Designing a helical minibinder against a DUF402 domain-containing protein

A tyrosine near the end of a target helix is the landmark of this site, touched by both contacting helices of the starting binder. Beside it runs a strip of leucines and valines bordered by polar residues. The target is a DUF402 domain-containing protein from unclassified Eubacteriales, possibly one domain of a longer chain, and the binder has 85 residues. Every structure and binding outcome described here is computed, not measured.

Target sequence: MQDITLIRKRYIPDEVIDISSDEILYLDDELLVSKWVPIHKREDIKEGIAYLYIKRGFKIAKIYNQKGDLDHYYCDIMQVEVDDEKKVYTEIDLLVDVVVYPDGKIKVVDLDELVDARRNGLITETQLLYALSCASDLLNIIYDGKFEMLCEKKVLERRYYIDKKADN

Starting binder sequence: SPVTPEERQENLNLHRMANQLLSAILEESEEAAEENYEDMISLMKNQANVDLDSPEEVAAFQAQFDALKARFPEIAAEVEEAAAQ

Predicted structure:
């Protein structure tokens, strides 16, 4: 599970960041699970555990507060480019975020930025439609009551059994 | 002005149907999505952000949803058939 390069690309702000220092908990061809802490210390957020669904175009971050309680889910819509030979994973942020709260409330944010990015030529029409399709798929999963299944610890149990002999 | 559990479920089903309309447009007609993406984005934002316990916000959302459905009557009919059992 070690020795991969993880890159985060954003259009707003325009940046490309090596995030390979995130602790990788699990990886297969469909799912990358990582643990991260905020770059700047925050009073409200201690850490997050992210479930990146590589082929589905979303990453679900479980956000924990300083008391260790689940505060909310922050979901980024993104396109993941995989160079399997070089083990490089590029997360291209597509400017749509879905926030899910423990009480069941949902917010979709940054959609004005998505429109502006398309109008200004920062993203292609193909990227725009991909972002909307992936966000719509995520919202359908949430409305169908299947969201928590994508980000619970049981997702990892099969990995530990299958991959133990492969990890060094 | 409390919303009953049954009314809340009906409001949630409305949001689900709106998202199913968006999904269907995206899947069936790239040209339609390209021509209407701003209105689709606005609906996506409002379906998730509307307070299901606010009759006024739900009514405004219903009107927005109906306006988009009117542009895609065949796709809307497919979504409604799938929802009807």
């Amino acid at each position: 599970m070690q020795d991969i390069t993880l890159i985060r690309k954003r259009y707003i702000p325009d940046e490309v960041i090596d995030i390979s220092s995130d602790e990788i908990l699990y990886l297969d061809d469909e799912l990358l699970v990582s643990k991260w802490v905020p770059i700047h210390k925050r009073e409200d957020i201690k850490e997050g555990i992210a479930y990146l669904y590589i082929k589905r175009g979303f990453k679900i971050a479980k956000i924990y507060n300083q008391k260790g309680d689940l505060d909310h889910y922050y979901c980024d819509i993104m396109q993941v480019e995989v160079d399997d030979e070089k083990k490089v994973y590029t997360e291209i942020d597509l400017l749509v975020d879905v926030v899910v709260y423990p009480d069941g409330k949902i917010k979709v944010v940054d959609l004005d930025e998505l429109v502006d990015a398309r109008r200004n030529g920062l993203i292609t029409e193909t990227q725009l439609l991909y972002a909307l399709s992936c966000a719509s798929d995520l919202l359908n999963i949430i409305y169908d009551g299947k969201f928590e299944m994508l980000c619970e610890k049981k997702v990892l149990e099969r990995r530990y059994y299958i991959d133990k002999k492969a990890d060094n | 002005s409390p919303v009953t559990p049954e009314e809340r479920q009906e409001n949630l089903n409305l949001h689900r149907m709106a998202n199913q309309l968006l999904s269907a447009i995206l899947e069936e007609s790239e040209e339609a999505a390209e021509e209407n993406y701003e209105d689709m984005i606005s609906l996506m934002k409002n379906q998730a952000n509307v307070d299901l316990d606010s009759p006024e916000e739900v009514a405004a959302f219903q009107a927005q949803f109906d306006a988009l459905k009117a542009r895609f009557p065949e796709i809307a009919a497919e979504v409604e058939e799938a929802a009807a059992q």

Each design applies edits to the best binder so far, called the incumbent, and is compared with it. Edited residues always belong to the binder.

1. Arginine 16 to tyrosine, in helix 1, is paired with alanine 33 to tyrosine, in helix 2. Arg16 lies against the target's Tyr143 and forms a salt bridge with its Asp144, while Ala33 only grazes target Leu129. Predicted affinity is far lower, and no reliable binding arrangement emerges. The lost charge pair, the added bulk or both may be responsible.

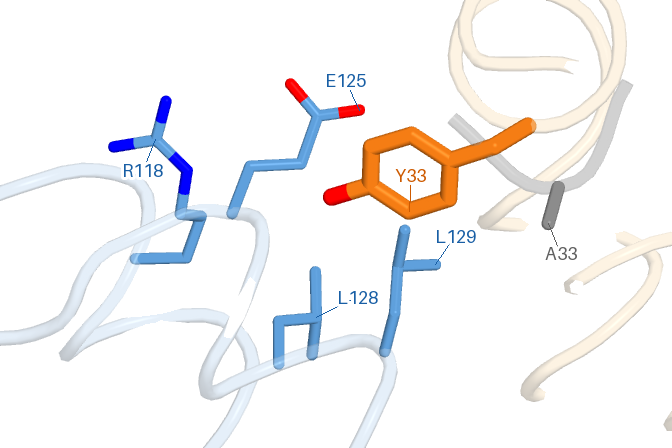
Alanine 33 to tyrosine near target Glu125, Leu128 and Leu129, with the old side chain gray, the new one orange and target residues blue. The close-ups each come from a single predicted structure, whose polar contacts are dashed; the description keeps to bonds found in a majority of the models.

2. Arginine 16 to lysine accompanies methionine 44 to glutamate. Arg16 meets target Tyr143 and Asp144, and Met44, in helix 2, rests on target Leu132, Ala135, Ser136 and Leu139. This is expected to be a much weaker binder, and it cannot be placed with confidence. Lysine preserves the positive charge, so suspicion falls on the glutamate, although the pair does not separate them.

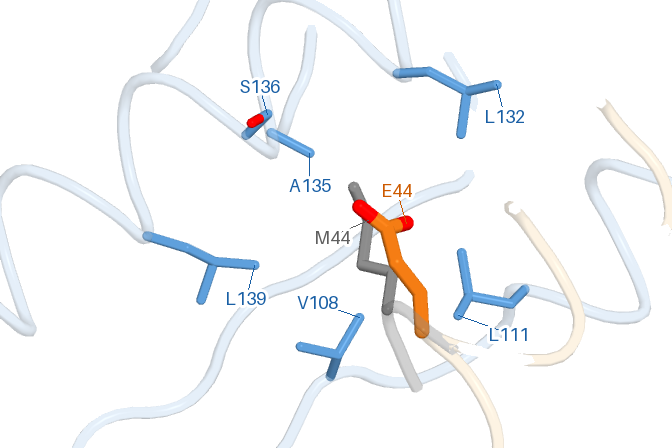
Methionine 44 to glutamate, with target Leu132, Ala135, Ser136 and Leu139.

3. The edits are asparagine 19 to threonine and asparagine 49 to isoleucine. Asn19, in helix 1, hydrogen-bonds to target Ser136 and Asn140 and touches Leu139 and Tyr143; Asn49, in helix 2, bonds to the backbone of target Val108. The modelled interface deteriorates severely, leaving no trustworthy pose. Removing polar anchors from both helices is a plausible cause.

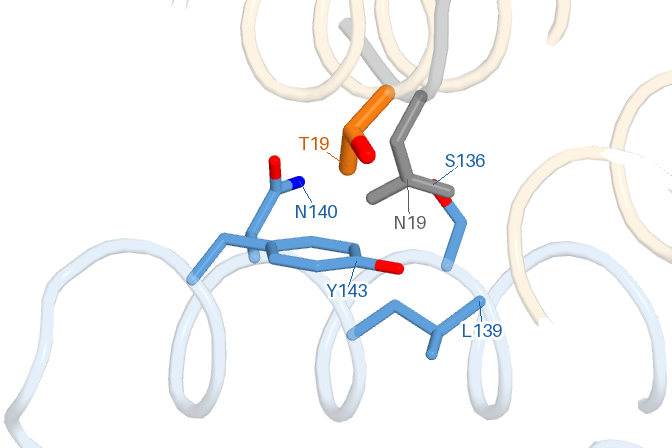
Asparagine 19 to threonine, with target Ser136, Leu139, Asn140 and Tyr143.

4. Methionine 44 to glutamate is made alone, replacing the side chain that spans target Leu132, Ala135, Ser136 and Leu139. The edit is expected to reduce affinity drastically, and the binder's placement is again uncertain. It is therefore sufficient to account for design 2, probably because a carboxylate gives up water in this largely nonpolar patch without gaining a counter-charge.

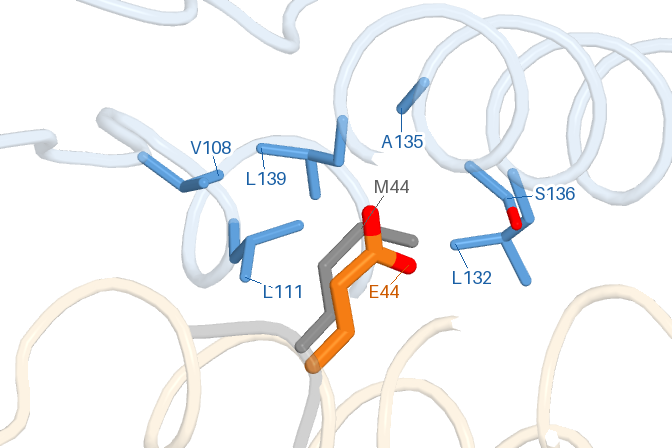
Methionine 44 to glutamate amid target Val108, Leu111, Leu132 and Leu139.

5. Alanine 48 to serine and asparagine 49 to aspartate alter neighbors in helix 2. Ala48 sits against Val108 on a target strand, and Asn49 bonds to that residue's backbone. The modelled interface improves, and this design becomes the incumbent. Ser48 takes over the backbone hydrogen bond and contacts both Lys107 and Val108, Asp49 just brushes Lys107, and binder Met44 now reaches Val108. A closer fit to the strand may explain the gain, though neither edit is tested alone.

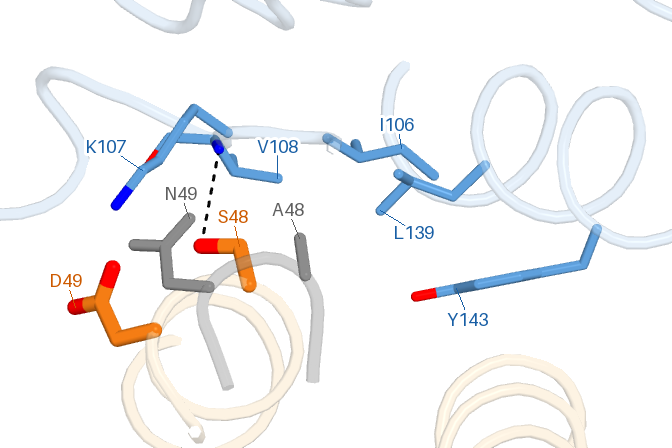
Alanine 48 to serine and asparagine 49 to aspartate, beside target Ile106, Lys107 and Val108.

6. Alanine 33 to leucine enlarges a residue that, in the incumbent, lies against target Leu129. Predicted affinity is much lower, with no dependable model of the complex. Although leucine suits a nonpolar neighbor chemically, there is probably too little room, which would also fit the tyrosine of design 1.

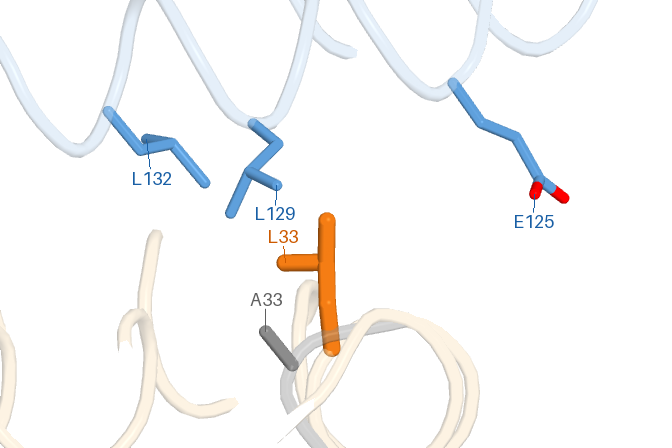
Alanine 33 to leucine, with target Glu125, Leu129 and Leu132.

7. Isoleucine 41 to valine trims a helix 2 side chain nestled among target Leu111, Val115 and Leu132. The edit is predicted to be harmless, but offers no clear gain and is not kept. Valine touches the same residues, suggesting that a slightly smaller branched hydrocarbon serves equally well.

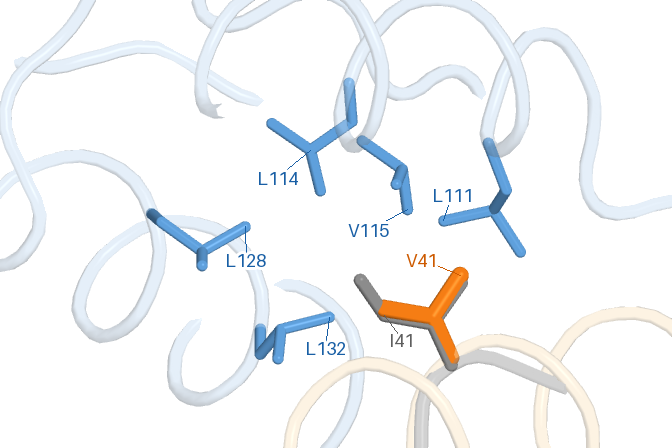
Isoleucine 41 to valine, with target Leu111, Val115 and Leu132.

8. Alanine 33 to leucine is combined with lysine 45 to asparagine, also in helix 2. Ala33 contacts target Leu129, and Lys45 leans on target Leu111. The result is expected to be a far weaker binder, with an unresolved position on the target. Since Leu33 alone does as much in design 6, little can be inferred about position 45.

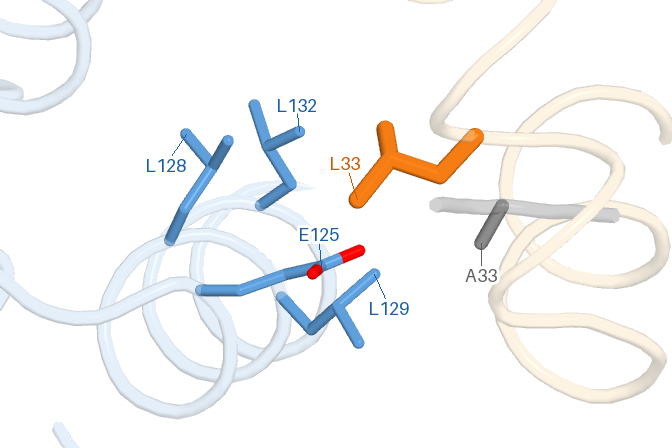
Alanine 33 to leucine near target Leu128, Leu129 and Leu132.

9. Isoleucine 41 to lysine changes the residue facing target Leu111, Val115 and Leu132. This is predicted to be very harmful, and no convincing complex forms. Given that valine is tolerated, the likely difficulty is fitting a long, charged side chain into a hydrophobic cluster.

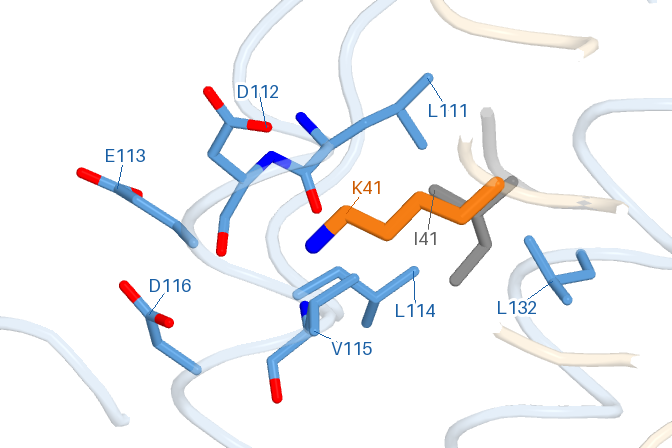
Isoleucine 41 to lysine, laid onto the earlier design's pose, with target Leu111, Val115 and Leu132.

10. Arginine 16 to tyrosine is made alone, at the contact with target Tyr143 and Asp144. Predicted affinity is lower. Tyr16 still touches Tyr143 and hydrogen-bonds to Asp144; elsewhere, binder Gln20 gains a bond to target Asn140 and binder Asn19 loses touch with Tyr143. Neutral hydrogen bonds apparently do not repay the loss of the salt bridge.

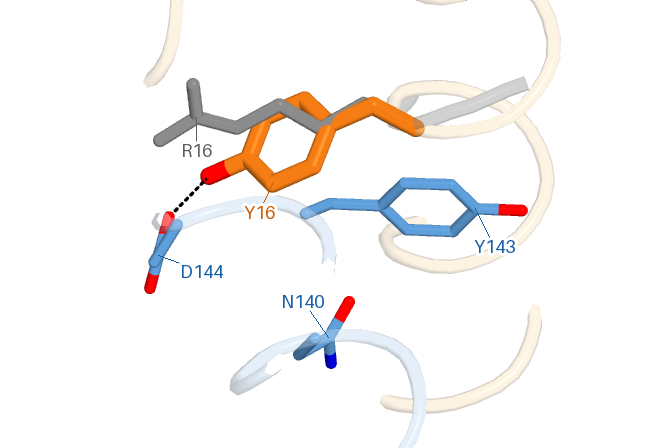
Arginine 16 to tyrosine, with target Asn140, Tyr143 and Asp144.

11. Asparagine 19 to aspartate exchanges an amide for an acid where the binder bonds to target Ser136 and Asn140 and touches Leu139 and Tyr143. The modelled interface deteriorates sharply. Asp19 retains several hydrogen bonds and adds one to the Asn140 backbone, but loses its bond to the Ser136 backbone and its contact with Tyr143. Binder Leu12 also leaves Tyr143, and Met44 leaves Ser136. Aspartate's side chain cannot donate to a backbone carbonyl, and its charge is probably costly in this enclosed position.

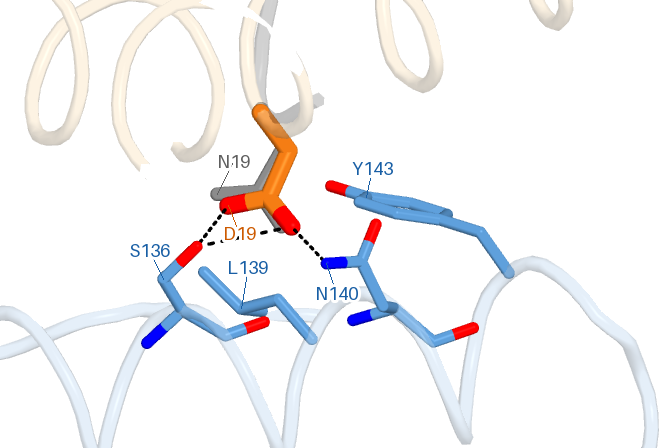
Asparagine 19 to aspartate among target Ser136, Leu139, Asn140 and Tyr143.

12. Glutamine 20 to valine and leucine 26 to glutamate both fall in helix 1. Gln20 scarcely reaches target Asn140, whereas Leu26 rests on target Leu132 and Ser133. Together they are expected to reduce affinity greatly, and the pose becomes unreliable. Charge against Leu132 is the likelier cause, by analogy with positions 41 and 44, but is not isolated.

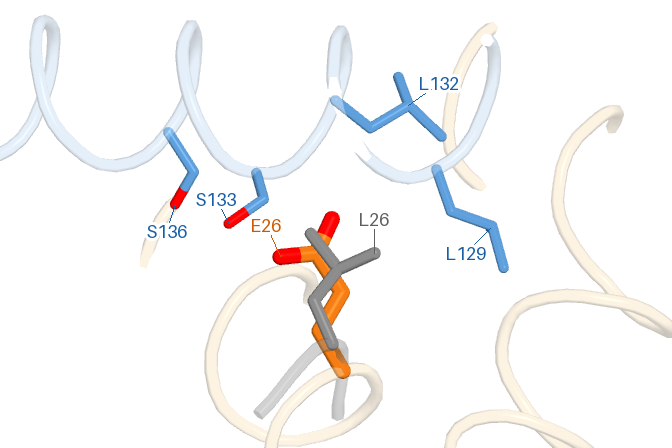
Leucine 26 to glutamate, with target Leu129, Leu132, Ser133 and Ser136.

13. Asparagine 19 to serine joins glutamate 34 to arginine. Asn19 bonds to target Ser136 and Asn140, while Glu34, in helix 2, lies close to the like charge of target Glu125. Predicted affinity is essentially unchanged, so the incumbent stays. Ser19 keeps only the Asn140 bond and the Tyr143 contact, and Arg34 forms a salt bridge with Glu125. A loss at one position may offset a gain at the other, or both edits may matter little.

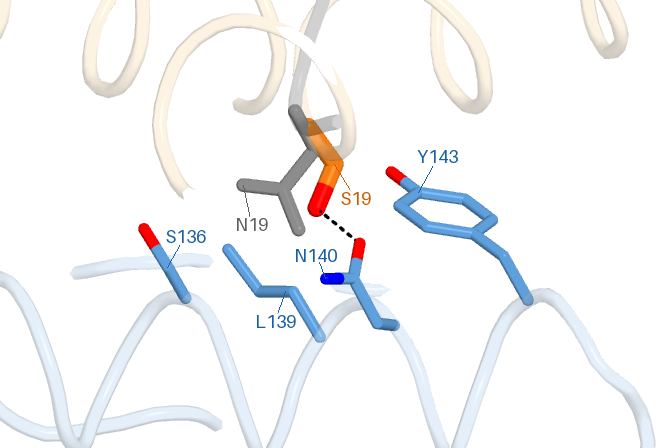
Asparagine 19 to serine, with target Ser136, Asn140 and Tyr143.

14. Tyrosine 37 to tryptophan and serine 48 to tyrosine enlarge two helix 2 residues. Tyr37 touches target Arg118 and Leu128; Ser48 touches target Lys107 and bonds to the Val108 backbone. The pair is predicted to be harmless, without benefit, and is not retained. Trp37 adds contact with Val115, and Tyr48 reaches Ile106, Val108, Leu139 and Tyr143, hydrogen-bonding to the last. However, the backbone bond disappears, and binder Leu12, Asn19 and Gln47 lose contact with Tyr143, so the rings seem to trade old interactions for new.

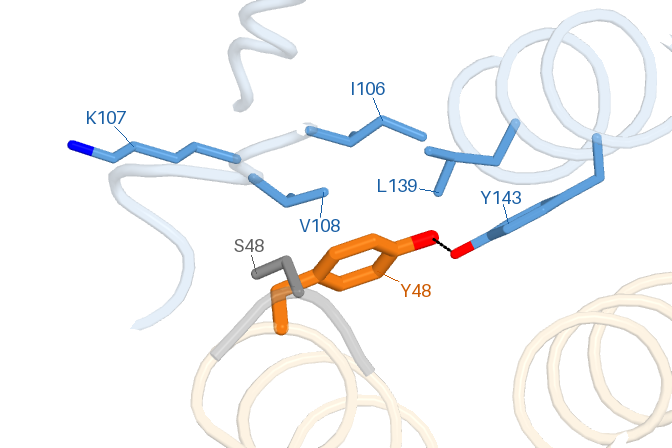
Serine 48 to tyrosine, with target Ile106, Val108, Leu139 and Tyr143.

15. Glutamine 47 to leucine replaces a helix 2 residue that lies against target Tyr143 and hydrogen-bonds to it. The edit is expected to enhance affinity and is kept. Leu47 only skims Leu139 and Tyr143, so the contacts do not explain the gain; leucine may stabilize the binder's own fold.

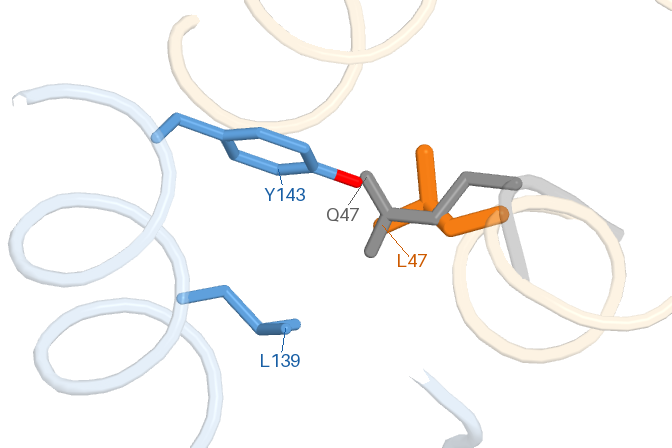
Glutamine 47 to leucine, with target Leu139 and Tyr143.

Design 15 is the best overall. It carries Leu47, Ser48 and Asp49, has a confidently modelled interface, and is expected to be a much stronger binder than the starting sequence.

Final binder sequence: SPVTPEERQENLNLHRMANQLLSAILEESEEAAEENYEDMISLMKNLSDVDLDSPEEVAAFQAQFDALKARFPEIAAEVEEAAAQ

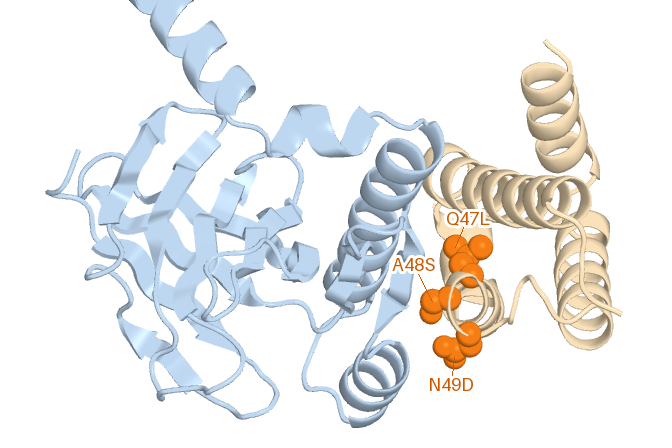
The final complex, with the target pale blue, the binder pale orange and side chains that differ from the start as orange spheres.

The predictions favor a nonpolar center: methionine at binder position 44, isoleucine or valine at 41 and, less certainly, leucine at 26, together covering the target's surface around Leu111, Val115, Leu132 and Leu139. Near target Tyr143, they favor Arg16 paired with Asp144 and a neutral hydrogen-bonding residue at 19, with asparagine the best supported. Beside the Val108 strand, they favor Ser48 and Asp49 as a pair, along with Leu47. They argue against charge at 41 or 44, an acid at 19, tyrosine in place of Arg16, and bulk at 33, where alanine fits against target Leu129.